Scientist: The target is a DUF4847 domain-containing protein from Bacteroidaceae, and the starting design is a 90-residue minibinder.

Target: MMKYKLFALLAAILLLAGCNNEDDVLEIFTGKTWKLTYIAAENSHEQYNFWSNDKESEQSFSALKQEGTFIVTFEGTNLNNAVGGTFNAKGINATIDGEWNANGGSHEMSTAKTHVSISERDKLAQAFVTGLQNAIRYGGDDSNLYIYYEDKDGTVKRMNFKAQ

Starting design: MKKTVRVRLPNLTESQMNLSDNFLILLKIKKELGGKVDILNQHYLDEEEGSFYFKADVKSEEALEKLKKAVKEKMDVDVKEEDVEVLSED

Computed backbone of the complex, before any changes:
């Protein structure tokens, strides 16, 4: 019962995010700061295990709890029936900036020209940077953003964000 | 007997609806229990249900009871028998 309620909620969110309006894409992506909550495998609702030991995971979650870490902002406008522009993000130590574009109809997105100021040592921060570099599609609404990305292991993962 | 269990922490307050905070508390519990319990990294927060789920390896029934007691002491959550699902045992 609980599992079906969660999947039904996720399906309903995906249906809402299926609107084919460029204004809906802008309303989702822009005008707010997105804070990461967790990263899961594509079809899972559980935090993916990036860590080899407790020291690593404790470090990641302690850093995630801090204000101003694992955040991203998007700026953009409508461009020829698509939405795109620039993004700026902060992991733990790194700043990340680049270009993004998204399609309101297909829910595809991509990022390009990504610049990362310094290499991250933390595994969650590394995954966050990889996710921003390799984004392939999105979902969400004005309070929730889901960015799916192709991870280095060939699987798709989902970054889950909440609006601040 | 060594078991892998999934534990549900039900009826969370609004202030307890934070995935990172909950997991960090569980890591503190693991440290206090001295290796009798291993808290695994797979966890999730069910916002609609108001519950938090985590997995642990416990080395004995005594260790599981100590885990439940520590959760009650640090989080004020009563973990009942129906809140514990055995995923595997050796």
């Amino acid at each position: 019962m609980m599992k079906y309620k969660l999947f039904a909620l996720l399906a309903a969110i995906l249906l809402l995010a299926g609107c084919n309006n460029e204004d809906d894409v802008l309303e989702i992506f822009t005008g707010k700061t997105w804070k990461l909550t967790y990263i899961a495998a594509e079809n899972s609702h559980e935090q993916y295990n990036f860590w080899s030991n407790d020291k690593e995971s404790e470090q990641s979650f302690s850093a995630l709890k801090q204000e101003g870490t694992f955040i991203v902002t998007f700026e953009g406008t409508n461009l020829n029936n698509a939405v795109g522009g620039t993004f700026n993000a902060k992991g733990i130590n790194a700043t990340i900036d680049g270009e993004w574009n998204a399609n309101g109809g297909s829910h595809e997105m991509s990022t390009a020209k990504t610049h990362v100021s310094i290499s991250e040592r933390d595994k969650l921060a590394q995954a966050f940077v990889t996710g921003l570099q390799n984004a392939i599609r999105y979902g969400g609404d004005d309070s929730n953003l889901y960015i799916y990305y192709e991870d280095k292991d060939g699987t798709v993962k989902r970054m889950n964000f909440k609006a601040q | 007997m060594k078991k892998t269990v999934r534990v549900r922490l039900p009826n969370l307050t609004e202030s307890q609806m934070n995935l990172s905070d909950n997991f960090l508390i569980l890591l503190k519990i693991k440290k206090e229990l001295g290796g009798k319990v291993d808290i695994l990294n797979q966890h999730y927060l069910d916002e609609e249900e108001g519950s938090f789920y985590f997995k642990a390896d416990v080395k004995s029934e005594e260790a599981l009871e100590k885990l439940k007691k520590a959760v009650k002491e640090k989080m004020d959550v009563d973990v009942k028998e129906e809140d514990v699902e055995v995923l595997s045992e050796d």

How does the binder sit?

Colleague: Its first helix lies against a helical part of the target, touching Asp54, Glu58, Phe61 and Lys65. A binder loop and nearby strands meet the target's loop residues from His45 to Trp51. All the structures and binding effects here come from computation, not measurement.

Scientist: The first trial is Ser20Phe+Asn41Thr. The binder's Ser20 grazes the target's Phe61 and Leu64, while Asn41 hydrogen-bonds to Asn49 and Ser57 and rests against Trp51. What happens to binding?

Colleague: Predicted binding decreases sharply, and no reliable pose emerges. Phenylalanine may crowd the helix contact, or threonine may be too short for those hydrogen bonds. The effects can't be separated, and the starting design remains the running best.

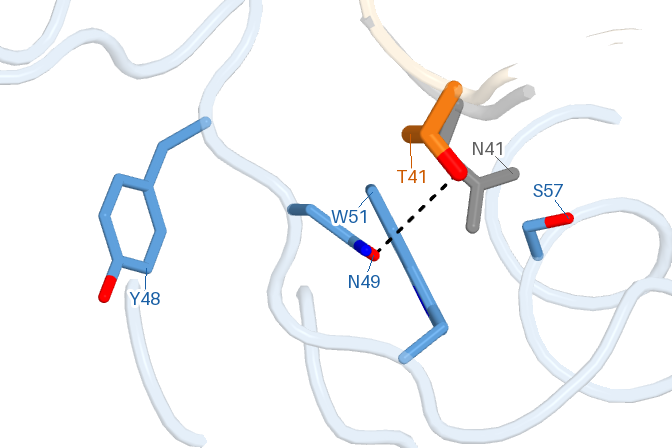
Asn41Thr near the target's Asn49, Trp51 and Ser57, with the old side chain gray, the new one orange and target residues blue. The close-ups each come from a single predicted structure, whose polar contacts are dashed; only those that persist from model to model count as bonds in the text.

Scientist: Which way does Lys30Arg+Glu48Trp shift affinity? Lys30, on the binder's helix, forms a salt bridge with the target's Asp54, and Glu48, in a loop, has no lasting target contact.

Colleague: Downward; affinity likely drops a long way, and the binder's placement becomes uncertain. Arginine keeps the charge but changes its geometry, while tryptophan adds a bulky, greasy group. Either could be responsible.

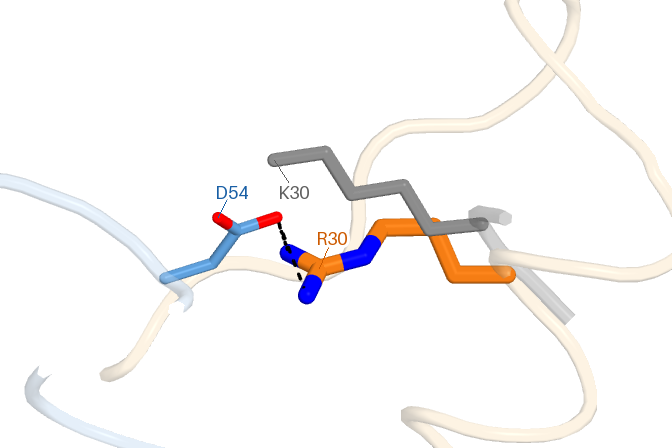
Lys30Arg beside the target's Asp54.

Scientist: Take Asn41Arg, replacing the loop asparagine that touches the target's Asn49, Trp51 and Ser57. Stronger or weaker?

Colleague: Stronger, by prediction, and it becomes the running best. Arg41 keeps the Asn49 hydrogen bond and Trp51 contact, loses the Ser57 bond, and reaches Asn53 and Asp54. Its new salt bridge with Asp54 probably explains the gain. The binder's Asp38 also no longer sits close to that like charge.

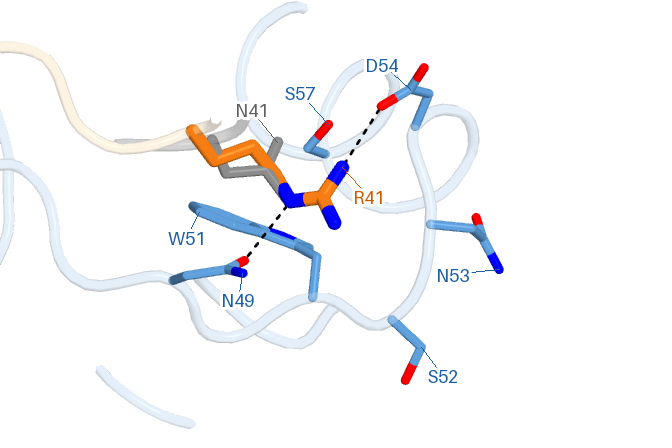
Asn41Arg among the target's Asn49, Trp51, Asn53 and Asp54.

Scientist: Does Asp21Gln+Arg41Tyr strengthen or weaken the complex? Asp21, on the binder's helix, pairs with the target's Lys65, and Arg41 with Asp54.

Colleague: It's predicted to weaken it. Gln21 still touches Lys65, and Tyr41 hydrogen-bonds to Asp54, Ser57 and the nearby backbone, but both salt bridges are gone. The neutral contacts apparently don't compensate, though neither mutation can be blamed individually.

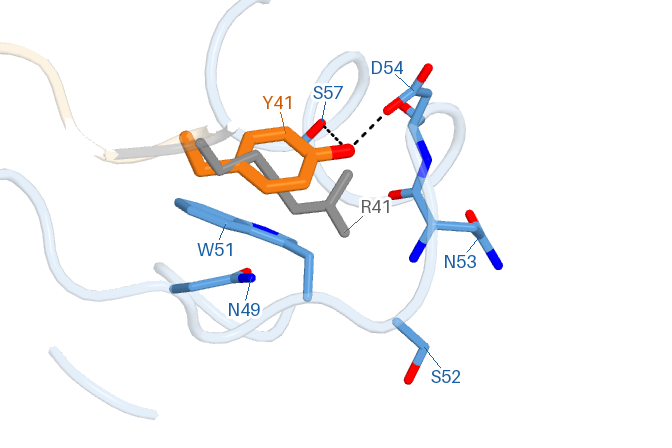
Arg41Tyr with the target's Trp51, Asn53, Asp54 and Ser57.

Scientist: What happens with Asp21Glu, at that same salt bridge to the target's Lys65?

Colleague: Predicted binding stays put, so Asp21 is retained. Glutamate makes the same bridge, and the flexible lysine can presumably accommodate either length.

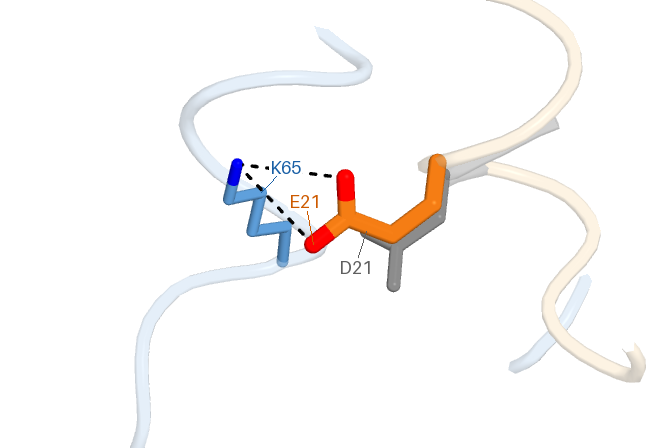
Asp21Glu beside the target's Lys65.

Scientist: The binder's Leu24 lies against Glu58 and Phe61 on the target's helix. In which direction does Leu24Lys move affinity?

Colleague: Steeply downward in the prediction, with no dependable pose. Lysine might seem a partner for Glu58, but leucine probably supplies a close nonpolar fit against Phe61, where a charge would be costly to bury.

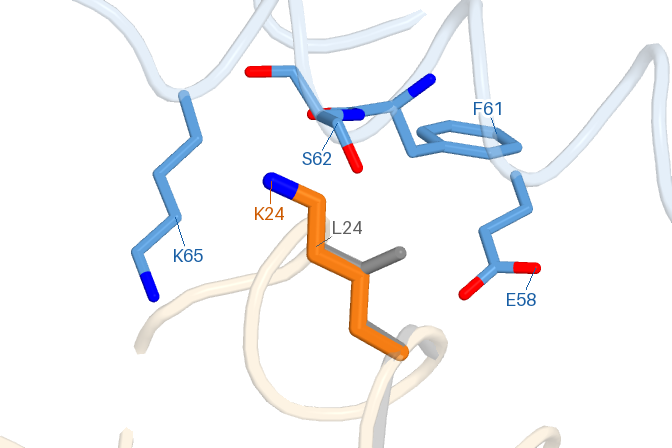
Leu24Lys overlaid on the running best's pose, near the target's Glu58, Phe61 and Lys65.

Scientist: And Leu24Val+Leu27His? Leu24 touches the target's Glu58 and Phe61, and Leu27, a helical turn along, touches Asp54 and Glu58. Stronger or weaker?

Colleague: Much weaker, the prediction says, and it can't place the binder convincingly. Valine is shorter and less suited to a helix, and histidine brings a rigid polar ring. Either might spoil the fit.

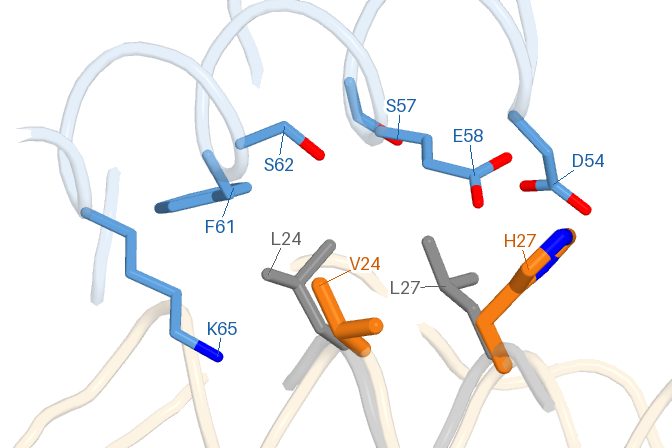
Leu24Val+Leu27His overlaid on the running best's pose, facing the target's Asp54, Glu58 and Phe61.

Scientist: Does Leu24Tyr, again opposite the target's Glu58 and Phe61, strengthen the complex or weaken it?

Colleague: It weakens the modelled complex greatly, leaving no trustworthy pose. The ring may be too bulky. Together with the lysine and valine variants, this suggests the site depends on leucine's size and shape as well as its nonpolar character.

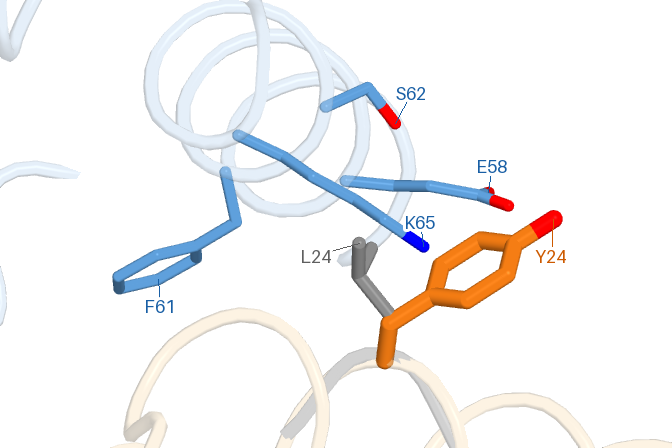
Leu24Tyr overlaid on the running best's pose, near the target's Glu58, Phe61 and Ser62.

Scientist: Lys55, on a binder strand, forms a salt bridge with the target's Glu46. What does Lys55Ile do to binding?

Colleague: Computed binding decreases heavily, and the binding position is unresolved. Isoleucine can't pair with a carboxylate, so the likely cost is leaving Glu46 without its partner.

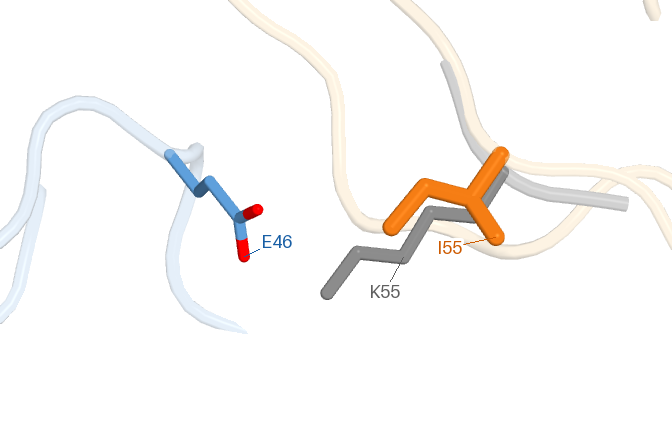
Lys55Ile near the target's Glu46.

Scientist: Which direction for Leu27Asn+Gln42Arg? The binder's Leu27 rests on the target's Asp54 and Glu58, and Gln42, in the loop, on Glu46.

Colleague: Downward; affinity likely falls far, and no credible pose appears. Asparagine gives up leucine's nonpolar surface, and arginine may not fit despite the acid nearby. This trial doesn't tell them apart.

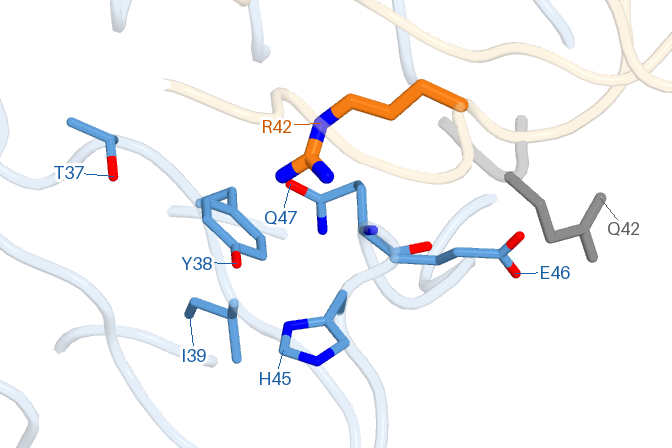
Gln42Arg overlaid on the running best's pose, near the target's His45, Glu46 and Gln47.

Scientist: Phe23, on the binder's helix, touches the target's Phe61. Is the Phe23Tyr variant stronger or weaker?

Colleague: Much stronger in the prediction, making it the running best. Tyr23 keeps the Phe61 contact, and also packs against Ser57 and hydrogen-bonds to it. The added hydroxyl seems to find a polar partner without sacrificing aromatic packing. The binder's Arg41 now bonds to Ser57 too, and Leu19 reaches Phe61, although Asp38 is close to Asp54 again.

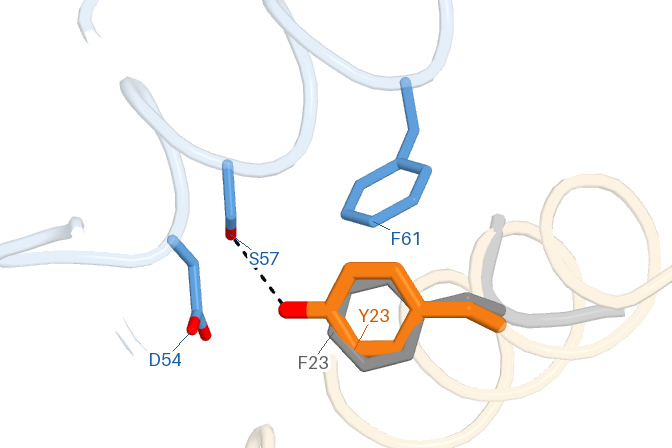
Phe23Tyr with the target's Asp54, Ser57 and Phe61.

Scientist: The binder's Arg41 now touches the target's Asn49 and Trp51, pairs with Asp54, and hydrogen-bonds to Ser57 and the Asn53 backbone. Does Arg41Lys strengthen or weaken the complex?

Colleague: Neither, by prediction, so arginine stays. Lysine loses those hydrogen bonds but keeps the salt bridge and the packing on Asn49 and Trp51. That suggests a long, positive side chain matters more here than the extra bonds.

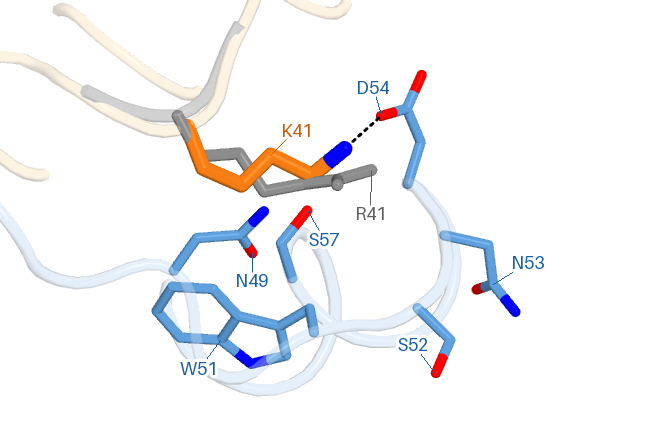
Arg41Lys among the target's Asn49, Trp51, Asp54 and Ser57.

Scientist: What happens to binding with Gln42Thr, where the binder's glutamine leans on the target's Glu46?

Colleague: It's expected to stay put, and the mutation isn't kept. Threonine still touches Glu46, so glutamine's length seems unnecessary. Arg41 loses its bond to the Asn53 backbone at no evident cost.

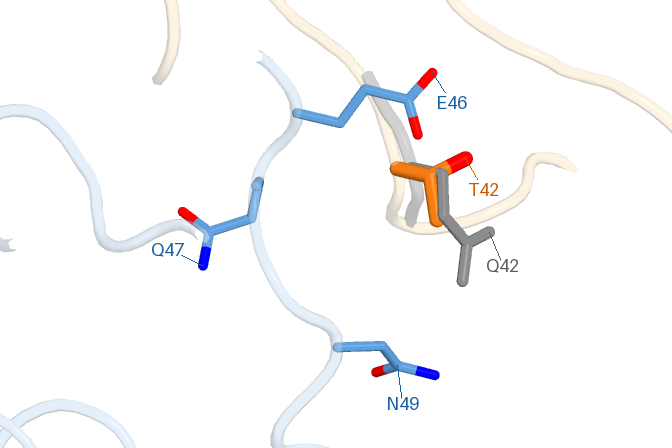
Gln42Thr near the target's Glu46, Gln47 and Asn49.

Scientist: Consider Gln42Asn+His43Phe. Gln42 touches the target's Glu46, while His43 packs against Gln47 and Phe61 and shares a backbone hydrogen bond with Gln47. Which way does affinity go?

Colleague: Upward; affinity likely rises, and this becomes the running best. Asn42 keeps the Glu46 contact and adds a hydrogen bond to the Gln47 backbone. Phe43 keeps histidine's contacts, and its less polar ring may suit Phe61 better. Either or both could supply the gain.

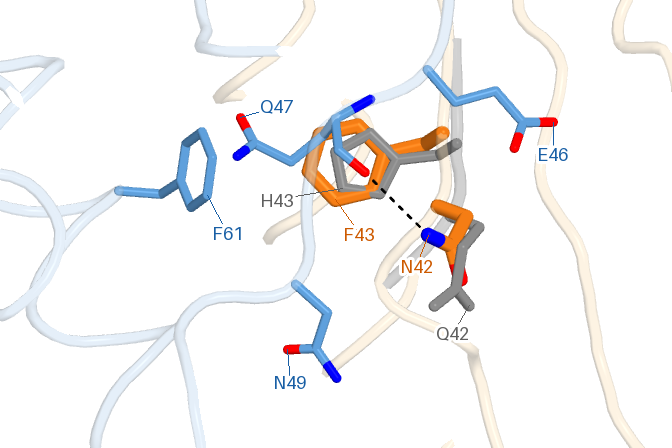
Gln42Asn+His43Phe with the target's Glu46, Gln47 and Phe61.

Scientist: Is binding stronger or weaker with Leu27Met, at the helix position touching the target's Asp54 and Glu58?

Colleague: Far weaker, as computed. Met27 touches the same residues, but the binder's Lys30 loses its packing on Asp54. Arg41 also loses its bonds to the Trp51 and Asn53 backbone while gaining one to Asn49. Leucine's branched shape may hold this region in place, but those shifts don't fully explain so large a drop.

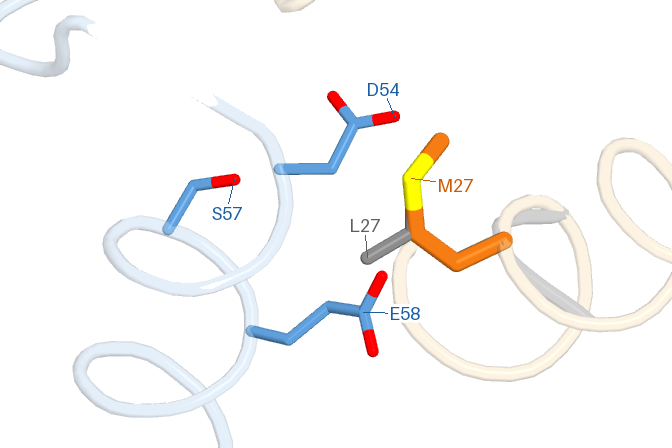
Leu27Met facing the target's Asp54, Ser57 and Glu58.

Scientist: The binder's Tyr23 hydrogen-bonds to the target's Ser57 and packs against it and Phe61. Does Tyr23His strengthen or weaken the complex?

Colleague: It weakens it greatly in the prediction. His23 keeps the hydrogen bond and the Phe61 contact but no longer packs on Ser57. Arg41 loses its bonds to Ser57 and the Asn53 backbone and gains one to Asn49. A hydrogen bond alone seems insufficient, and tyrosine's larger ring and reach probably matter too.

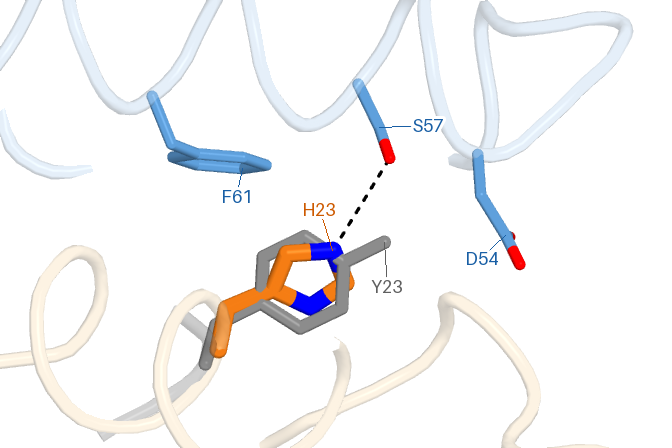
Tyr23His with the target's Asp54, Ser57 and Phe61.

Scientist: Which design comes out best overall?

Colleague: The one carrying Phe23Tyr+Asn41Arg+Gln42Asn+His43Phe. It's predicted to bind far better than the start, with a confidently modelled interface.

Final design: MKKTVRVRLPNLTESQMNLSDNYLILLKIKKELGGKVDILRNFYLDEEEGSFYFKADVKSEEALEKLKKAVKEKMDVDVKEEDVEVLSED

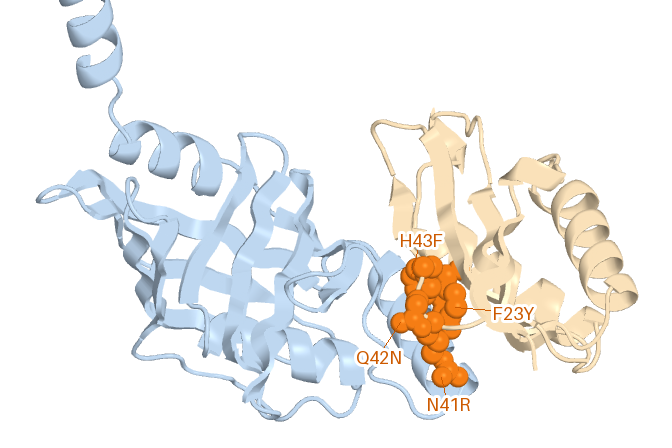
The final complex, with the target pale blue, the binder pale orange and side chains that differ from the start as orange spheres.

Scientist: So what does this target want from a binder?

Colleague: The predictions favor close packing around the target's Phe61 and Glu58, flanked by charge pairs. On the binder's helix, that means leucines at 24 and 27 and tyrosine at 23, which reaches both Phe61 and Ser57. In the loop, they favor arginine or lysine at 41 for the target's Asp54, and Asn42 with Phe43 along Glu46, Gln47 and Phe61. Binder Lys55 should stay opposite Glu46. Either acid at 21 serves the target's Lys65, and Lys30 is the safer choice beside Asp54, though it was never changed alone.

They argue against losing those salt bridges, putting a charge or large ring at 24, or shrinking the ring at 23. Even a mild swap at 27, such as methionine, is predicted to cost a great deal.